User: The target is large ribosomal subunit protein uL22: MVAKALARYIRISPRKTRLVANYVKGKRVGEALALLTNLNKRPCEFIEELLRSAISNAKRNPDIKEEELFISKLNVDGGPTLKRYRAGSMGRAMMIVHRTSHISIELDLISKPKSQISKEAGKETIGKKIRGRVFKKKTGRSK

The starting binder is this nanobody: QVQLVESGGGLVQPGRSLRLSCAASGYTIRFNEIAWYRQAPGKQRELVASIDFFRDTDYADSVKGRFTISRDNGKNTVYLQMNSLKPEDTAVYYCNVEYEDYWGQGTQVTVSS

Predicted structure:
């Protein structure tokens, strides 16, 4: 994870929001933004803004480029149902019930596997030659 | 540290207008529902107006058509435009990030001859 954005107690349907979340989870941020912009639905509008916030957080590191980012997690949790009373017409109290959601986005770098492959290949070669000389004793470096 | 600062209150004659501001610092309010509440002496605090992320608004019946809530997310600020003020609107006005426990200190509005 290289960036995160979290919003809590948002007045938005958890069920409808999860449908959108599942649609864009795992996608590159550019593709996700394009899909969210085109759908013209309220959960899409919210998730787009939250995703842009997460991208801005990631780009605080100048080495991170937006095209290298993908949505690694996008969670929608149900929040509390909140009740509020207010004066209605003719002095009657009216109860208003609001469903809320907690929404979180995590971003990660697409390029991680390539960096791992390069390091692993170098490590593998060096480790094999070193092990031929028994540098690693039977110390129980169990890994 | 989260701070909400209300401003724009004052003493005005009936029929005049005021614009209240609620500026937030230490917390980005663009995603949240923000509300204005008021409390007159000897009365319970009541909801006046609210605005959510989608800019859907809600108003107490006593202020509909006279008050307008709005938000400027670039300034991290919410406004309450109060037109055609009446003596009954006299109260301390508070802004609140709904469902979070963040409140301002309030600003006094007094409407009298």
């Amino acid at each position: 994870m290289v960036a995160k954005a979290l919003a809590r107690y948002i007045r938005i349907s958890p069920r409808k929001t999860r449908l959108v979340a599942n649609y864009v989870k795992g996608k590159r941020v550019g593709e996700a933004l394009a899909l969210l912009t085109n759908l013209n639905k309220r959960p899409c509008e919210f998730i787009e803004e939250l995703l842009r916030s997460a991208i801005s957080n990631a780009k605080r590191n100048p080495d991170i480029k937006e095209e290298e980012l993908f949505i690694s997690k996008l969670n929608v949790d149900g929040g509390p149902t909140l009740k509020r009373y207010r004066a209605g017409s003719m002095g009657r109290a009216m109860m208003i019930v609001h469903r809320t959601s907690h929404i979180s986005i995590e971003l990660d770098l697409i390029s991680k596997p390539k960096s791992q492959i390069s390091k692993e290949a170098g490590k593998e070669t060096i480790g094999k030659k070193i092990r031929g000389r028994v540098f690693k004793k039977k110390t129980g470096r169990s890994k | 540290q989260v701070q909400l600062v209300e401003s724009g209150g004052g003493l005005v004659q009936p029929g005049r207008s005021l614009r209240l501001s609620c500026a937030a610092s230490g917390y980005t309010i663009r995603f949240n529902e923000i509300a204005w509440y008021r409390q007159a002496p000897g009365k319970q605090r009541e909801l006046v107006a609210s605005i959510d992320f989608f800019r859907d608004t809600d108003y107490a019946d006593s202020v509909k058509g006279r008050f307008t809530i709005s938000r400027d997310n670039g300034k991290n600020t919410v406004y309450l435009q109060m037109n055609s003020l009446k003596p009954e609107d006299t109260a301390v006005y508070y802004c609140n990030v709904e469902y979070e426990d963040y409140w301002g200190q309030g600003t006094q509005v007094t409407v009298s001859s």

How does it sit on the target?

Advisor: Every structure and binding outcome here is a prediction from a modeled interface, not a measurement. Numbering is sequential along each chain, without an antibody scheme.

The binder's F31, F53 and F54 gather around target F46 on a helical surface, with binder R30 pairing with target E49 alongside. In CDR3, Y99 rests on the target's strand residues Y9 and L82. The binder's acidic E33, D52, D56, D58 and E98 form salt bridges among target R11, R42, R84 and R86. This design is our first reference.

User: Does N32D with S50A weaken or strengthen predicted binding?

Advisor: It weakens it greatly in the model. Binder N32 only grazes target R8, as binder S50 does target R84. The mutant cannot be placed reliably, and those slight contacts don't explain the loss.

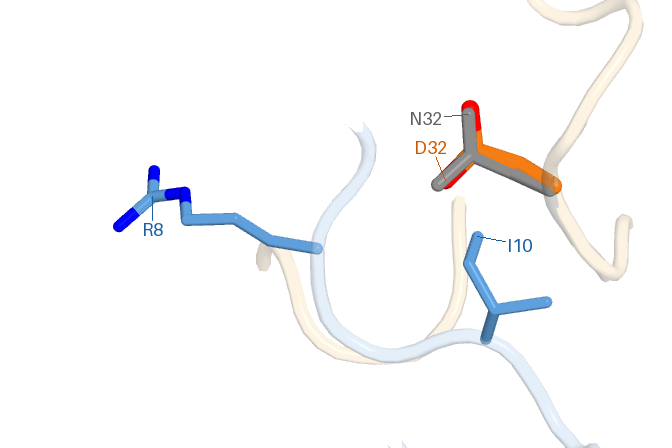
N32D overlaid on the reference pose near target R8 and I10, with the old side chain gray, the new one orange and target residues blue. Here and below, any dashes link polar atoms that lie close in one sampled model; the text goes by what most predictions agree on, which may be fewer bonds.

User: Estimate whether D58K with E98Y improves, impairs or maintains binding.

Advisor: It likely impairs it. Binder D58 and E98 pair with target R86 and R84, respectively. The mutant's position is uncertain, but removing acids and adding a lysine plausibly suits this positive surface poorly.

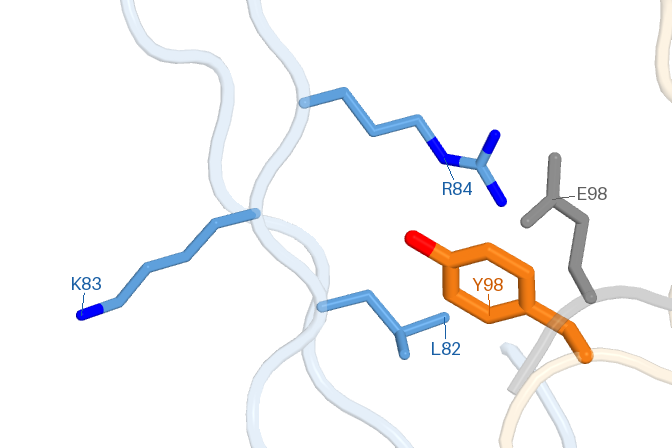
E98Y beside target L82, K83 and R84.

User: How would predicted binding shift with D58E and E98P?

Advisor: It is predicted to strengthen, and this mutant becomes the reference. Binder position 58 trades its salt bridge with target R86 for bridges to target R11 and R84, plus a hydrogen bond to target H98. Binder position 98 gives up target R84 and finds no steady partner. Glutamate's longer reach may help, as may proline's stiffening of CDR3, but their effects can't be separated.

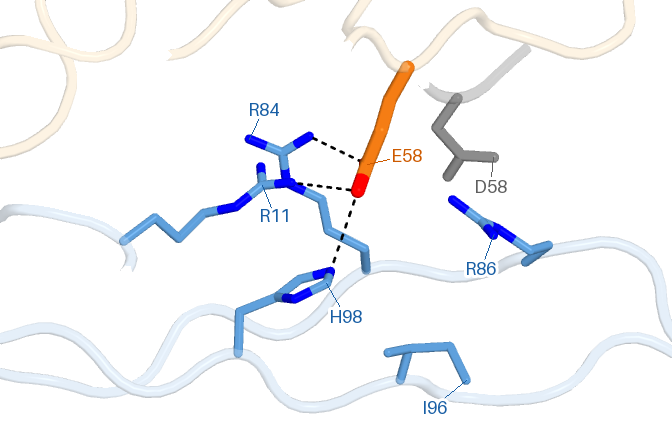
D58E among target R11, R84, R86 and H98.

User: Does adding D52E and Y99W weaken or strengthen modeled binding?

Advisor: Modeled binding weakens sharply. Binder D52 lies at the fringe of target R11 and R42, while Y99 nestles against target Y9, P80, L82 and T100. Both side chains grow, and with no dependable pose, either could be responsible.

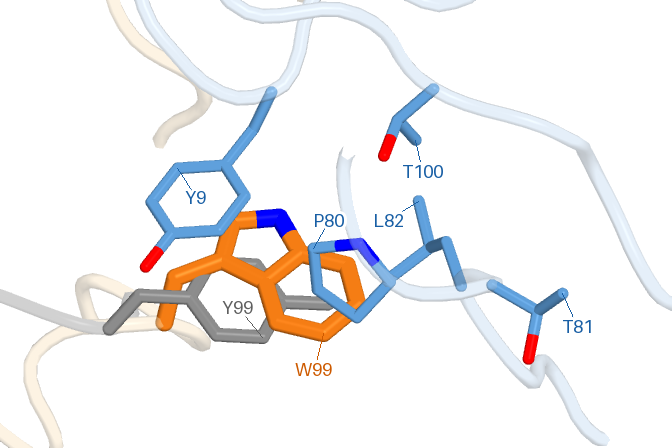
Y99W near target Y9, P80, L82 and T100.

User: Estimate the effect of pairing Y99W with T28D.

Advisor: It likely maintains binding, so the reference stays. Binder position 28 has no lasting contact either way. W99 keeps target Y9, P80 and L82 but loses T100. Elsewhere, the binder gains packing against target S53 while losing hydrogen bonds to target R8 and H98 and some packing on target R84. Tryptophan seems tolerable, making D52E the likelier cause of the previous loss.

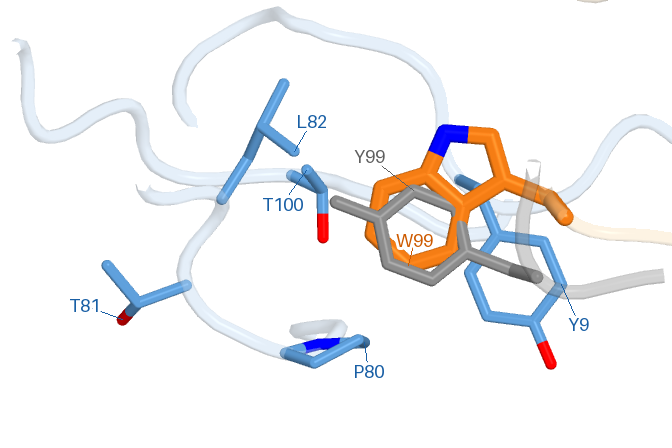
Y99W with target Y9, P80, T81 and L82.

User: What shift is expected from S50F and Y99N?

Advisor: Binding is expected to fall steeply, and no clear pose emerges. Phenylalanine may crowd the spot where binder S50 brushes target R11 and R84, while asparagine lacks the ring that binder Y99 lays against target Y9 and L82.

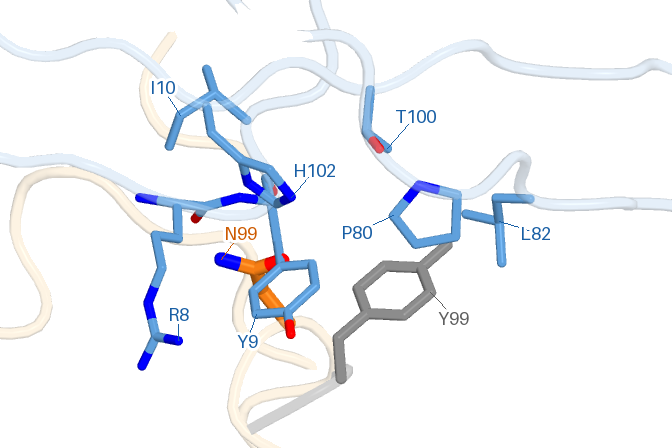
Y99N overlaid on the reference pose near target Y9, P80 and L82.

User: Do R30L and F54K weaken or strengthen predicted binding?

Advisor: They weaken it markedly in the prediction, leaving the placement unresolved. Leucine cannot keep binder R30's salt bridge to target E49. Binder F54 covers target I12, R42, E45 and F46, where lysine would presumably pack less well and bring like charge toward that arginine.

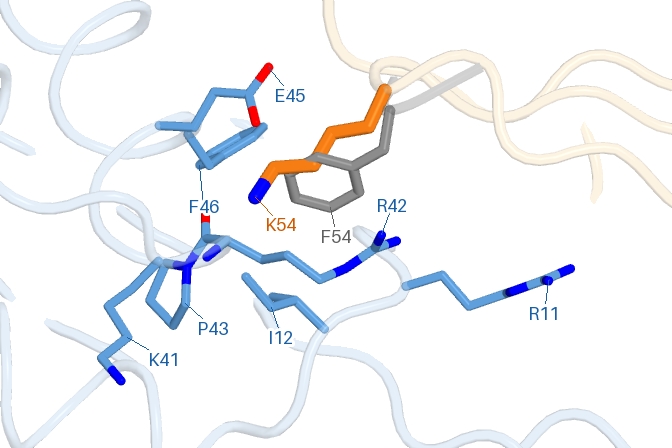
F54K overlaid on the reference pose near target I12, R42, E45 and F46.

User: Are F53I and E100V likely to improve, impair or maintain binding?

Advisor: They likely impair it severely. Binder F53 lies across target E45, F46 and E49, and E100 pairs with target R8 while touching target Y9. The new contacts are uncertain, but isoleucine lacks the flat ring and valine the charge, and either loss could matter.

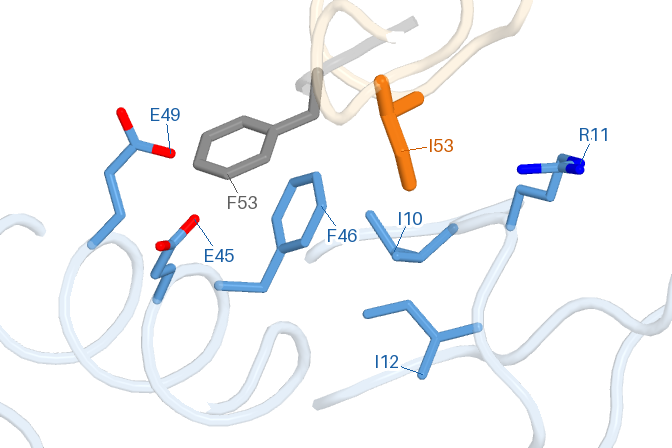
F53I beside target E45, F46 and E49.

User: How would modeled binding shift with S50R and D52S?

Advisor: It would likely weaken a great deal. Binder S50 skims target R11 and R84, and D52 skims target R11 and R42. No trustworthy pose results, though adding positive charge and removing an acid among arginines suggests repulsion.

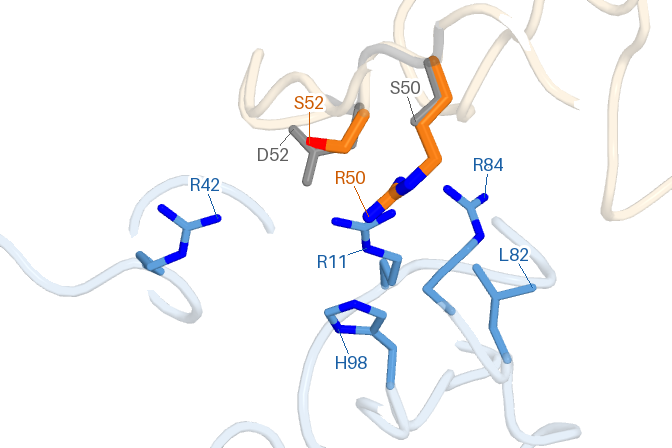
D52S and S50R overlaid on the reference pose near target R11, R42 and R84.

User: Does S50D with F53T weaken or strengthen predicted binding?

Advisor: Predicted binding weakens greatly, with no settled placement. An acid at binder position 50 might seem to suit nearby target R11 and R84, but burying a charge can be costly. Threonine is also probably too small to replace binder F53 against target E45, F46 and E49.

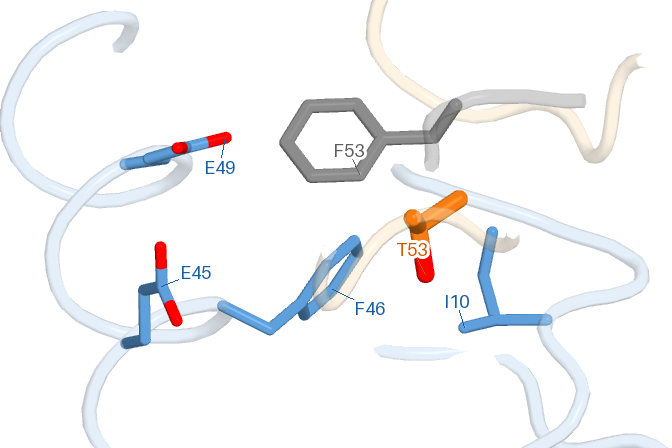
F53T near target I10, E45, F46 and E49.

User: Estimate what R30Q and F53W do to binding.

Advisor: They likely impair it badly. Glutamine removes the charge that binder R30 offers target E49, and tryptophan may be too bulky for binder F53's place on the same helix. The model cannot seat this mutant confidently, so both reasons are inferences.

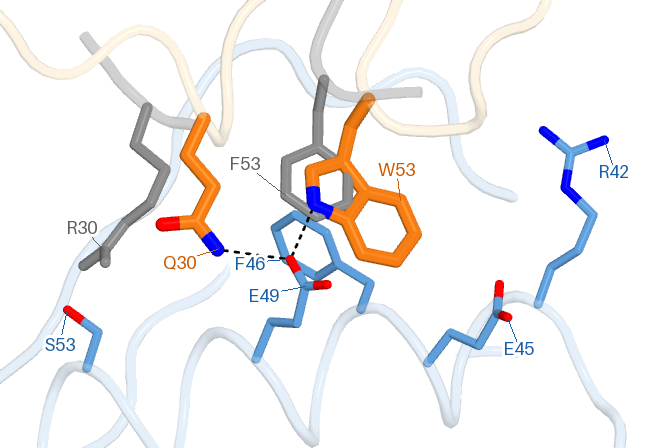
F53W and R30Q near target E45, F46, E49 and S53.

User: What shift is predicted if the binder takes on F31L and D52Y?

Advisor: Binding would probably be much weaker. Binder F31 fits among target A7, F46, E49 and L50, a largely hydrophobic patch that leucine may fill less well. D52Y puts a large neutral ring where an acid borders target R11 and R42. No reliable pose distinguishes these effects.

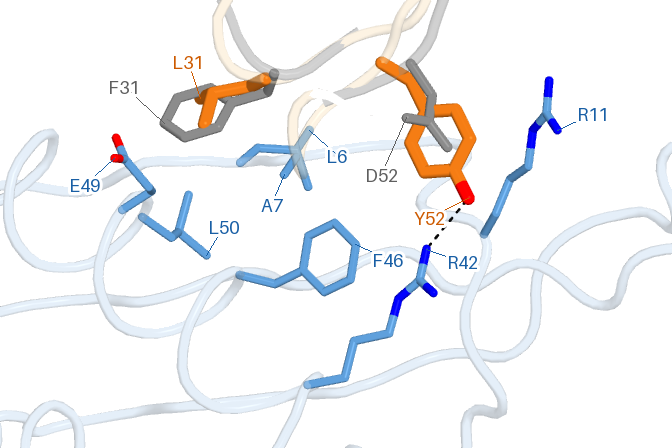
F31L and D52Y with target A7, R11, R42, F46 and L50.

User: Do F31I and E58K weaken or strengthen modeled binding?

Advisor: They weaken it heavily in the model, and the pose is in doubt. Isoleucine removes binder F31's ring from that same patch. Lysine reverses the charge with which binder E58 engages target R11 and R84, plausibly turning attraction into repulsion.

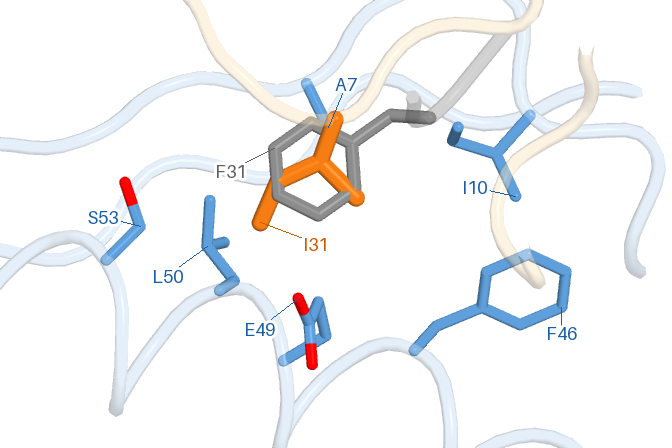
F31I among target A7, F46, E49 and L50.

User: Estimate whether Y99F with E100Q improves, impairs or maintains binding.

Advisor: It likely improves it greatly, and this mutant becomes the reference. Binder F99 keeps target Y9, P80 and L82 and exchanges target T100 for T81. Binder Q100 stays against target Y9 but loses the salt bridge to target R8. Binder D52 and P98 now press against target R11 and L82, respectively, while F54 leaves target F46. Shedding a hydroxyl and a charge may make CDR3 easier to bury, though neither mutation can be credited alone.

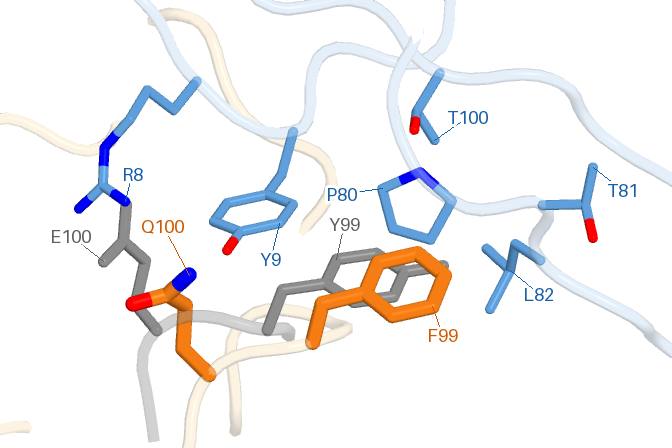
Y99F and E100Q with target R8, Y9, P80, T81 and L82.

User: How would predicted binding shift on adding Y27L and E58N?

Advisor: It would likely drop a long way. Binder Y27 hardly reaches target R8, whereas E58 has a salt bridge to target R84 and a hydrogen bond to target H98. That makes the shorter, neutral asparagine the stronger suspect, but there is no firm pose to confirm it.

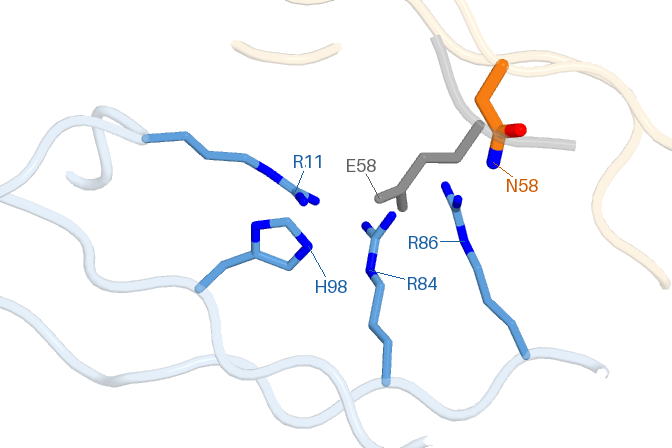
E58N among target R11, R84, R86 and H98.

User: Do F53V and F99M weaken or strengthen predicted binding?

Advisor: They are predicted to weaken it sharply. The binder loses one ring from target E45, F46 and E49 and another from target Y9, P80, T81 and L82. Its new placement is unclear, but hydrophobicity alone seems insufficient at one or both sites.

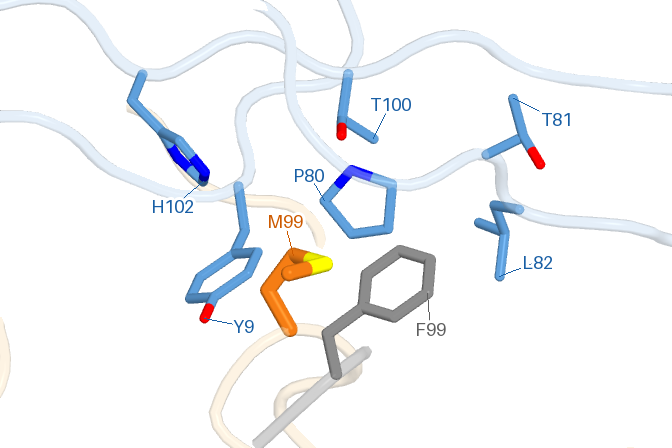
F99M overlaid on the reference pose near target Y9, P80, T81 and L82.

User: What is the estimate for Y27W with F53R?

Advisor: It likely impairs binding severely. Binder W27 lies against target L6 and R8, where tyrosine only grazes the latter, and R53 replaces ring packing with salt bridges to target E45 and E49. The binder also moves, gaining contacts with target L6, A7 and I10 but breaking the bridges from R30 to target E49 and from E33 to target R11. The new contacts apparently don't repay those displaced.

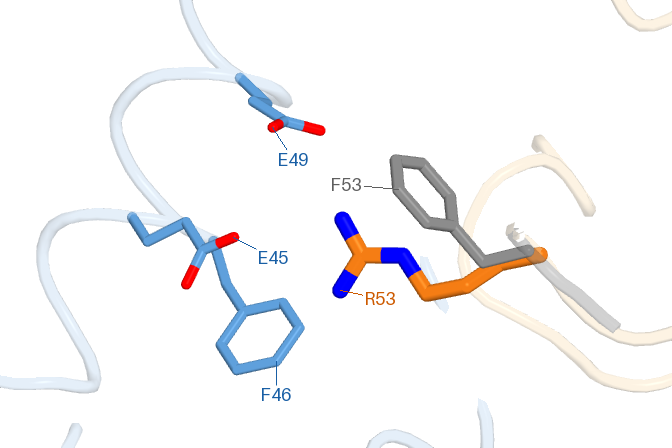
F53R near target E45, F46 and E49, with the reference binder overlaid on the mutant's pose.

User: How would modeled binding shift with F53Y and P98R?

Advisor: It would probably weaken greatly. Binder Y53 keeps target F46 and E49 but loses E45. Where binder P98 rests on target L82, arginine instead brings like charge close to target R11. Binder F31 gains target S53, but E33 loses its packing on target R11 and its bridge to target R84. Repulsion is a plausible cause, though the added hydroxyl may contribute.

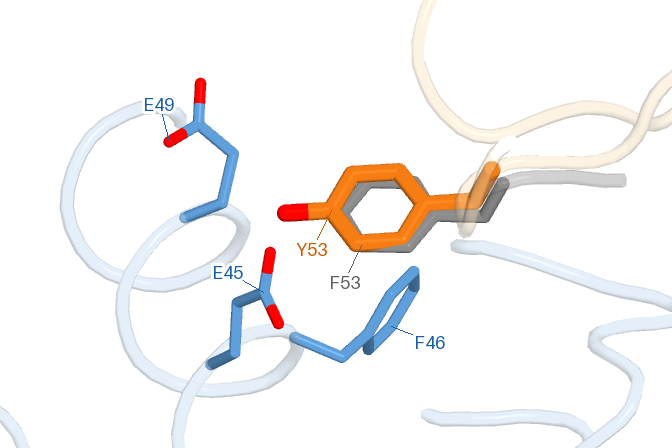
F53Y beside target E45, F46 and E49.

User: Which design comes out best overall?

Advisor: The reference carrying D58E, E98P, Y99F and E100Q has a confidently modeled interface and is predicted to bind far better than the start: QVQLVESGGGLVQPGRSLRLSCAASGYTIRFNEIAWYRQAPGKQRELVASIDFFRDTEYADSVKGRFTISRDNGKNTVYLQMNSLKPEDTAVYYCNVPFQDYWGQGTQVTVSS

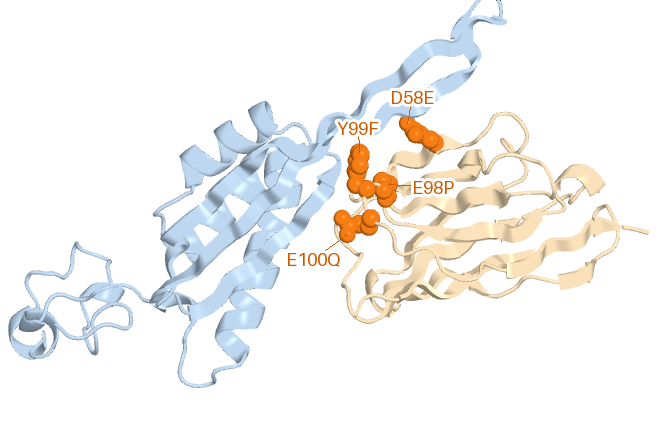
The final complex, with the target pale blue, the binder pale orange and side chains that differ from the start as orange spheres.

User: What does this target want from a binder?

Advisor: The predictions favor aromatic packing flanked by acids. On the helical surface around target F46, they favor phenylalanines at binder positions 31, 53 and 54, with R30 paired to target E49. Every mutant replacing binder F53 fares much worse, whether the replacement is smaller, larger or charged.

Facing target R11, R42 and R84, they favor binder E33, D52, D56 and E58, with a small S50 that hydrogen bonds to target R84 in the final design. Length seems to matter as well as charge, with aspartate preferred at binder position 52 and glutamate at 58. Binder N32 adds a hydrogen bond to the backbone of target R8. Against the target's strands at Y9 and L82, the favored CDR3 has P98, F99 and a neutral Q100.

The predictions argue against placing positive charge at binder positions 50, 58 or 98, removing the interface rings, or assuming that a lightly touching residue is free to change. Because the mutations come in pairs, each single-position preference remains an inference.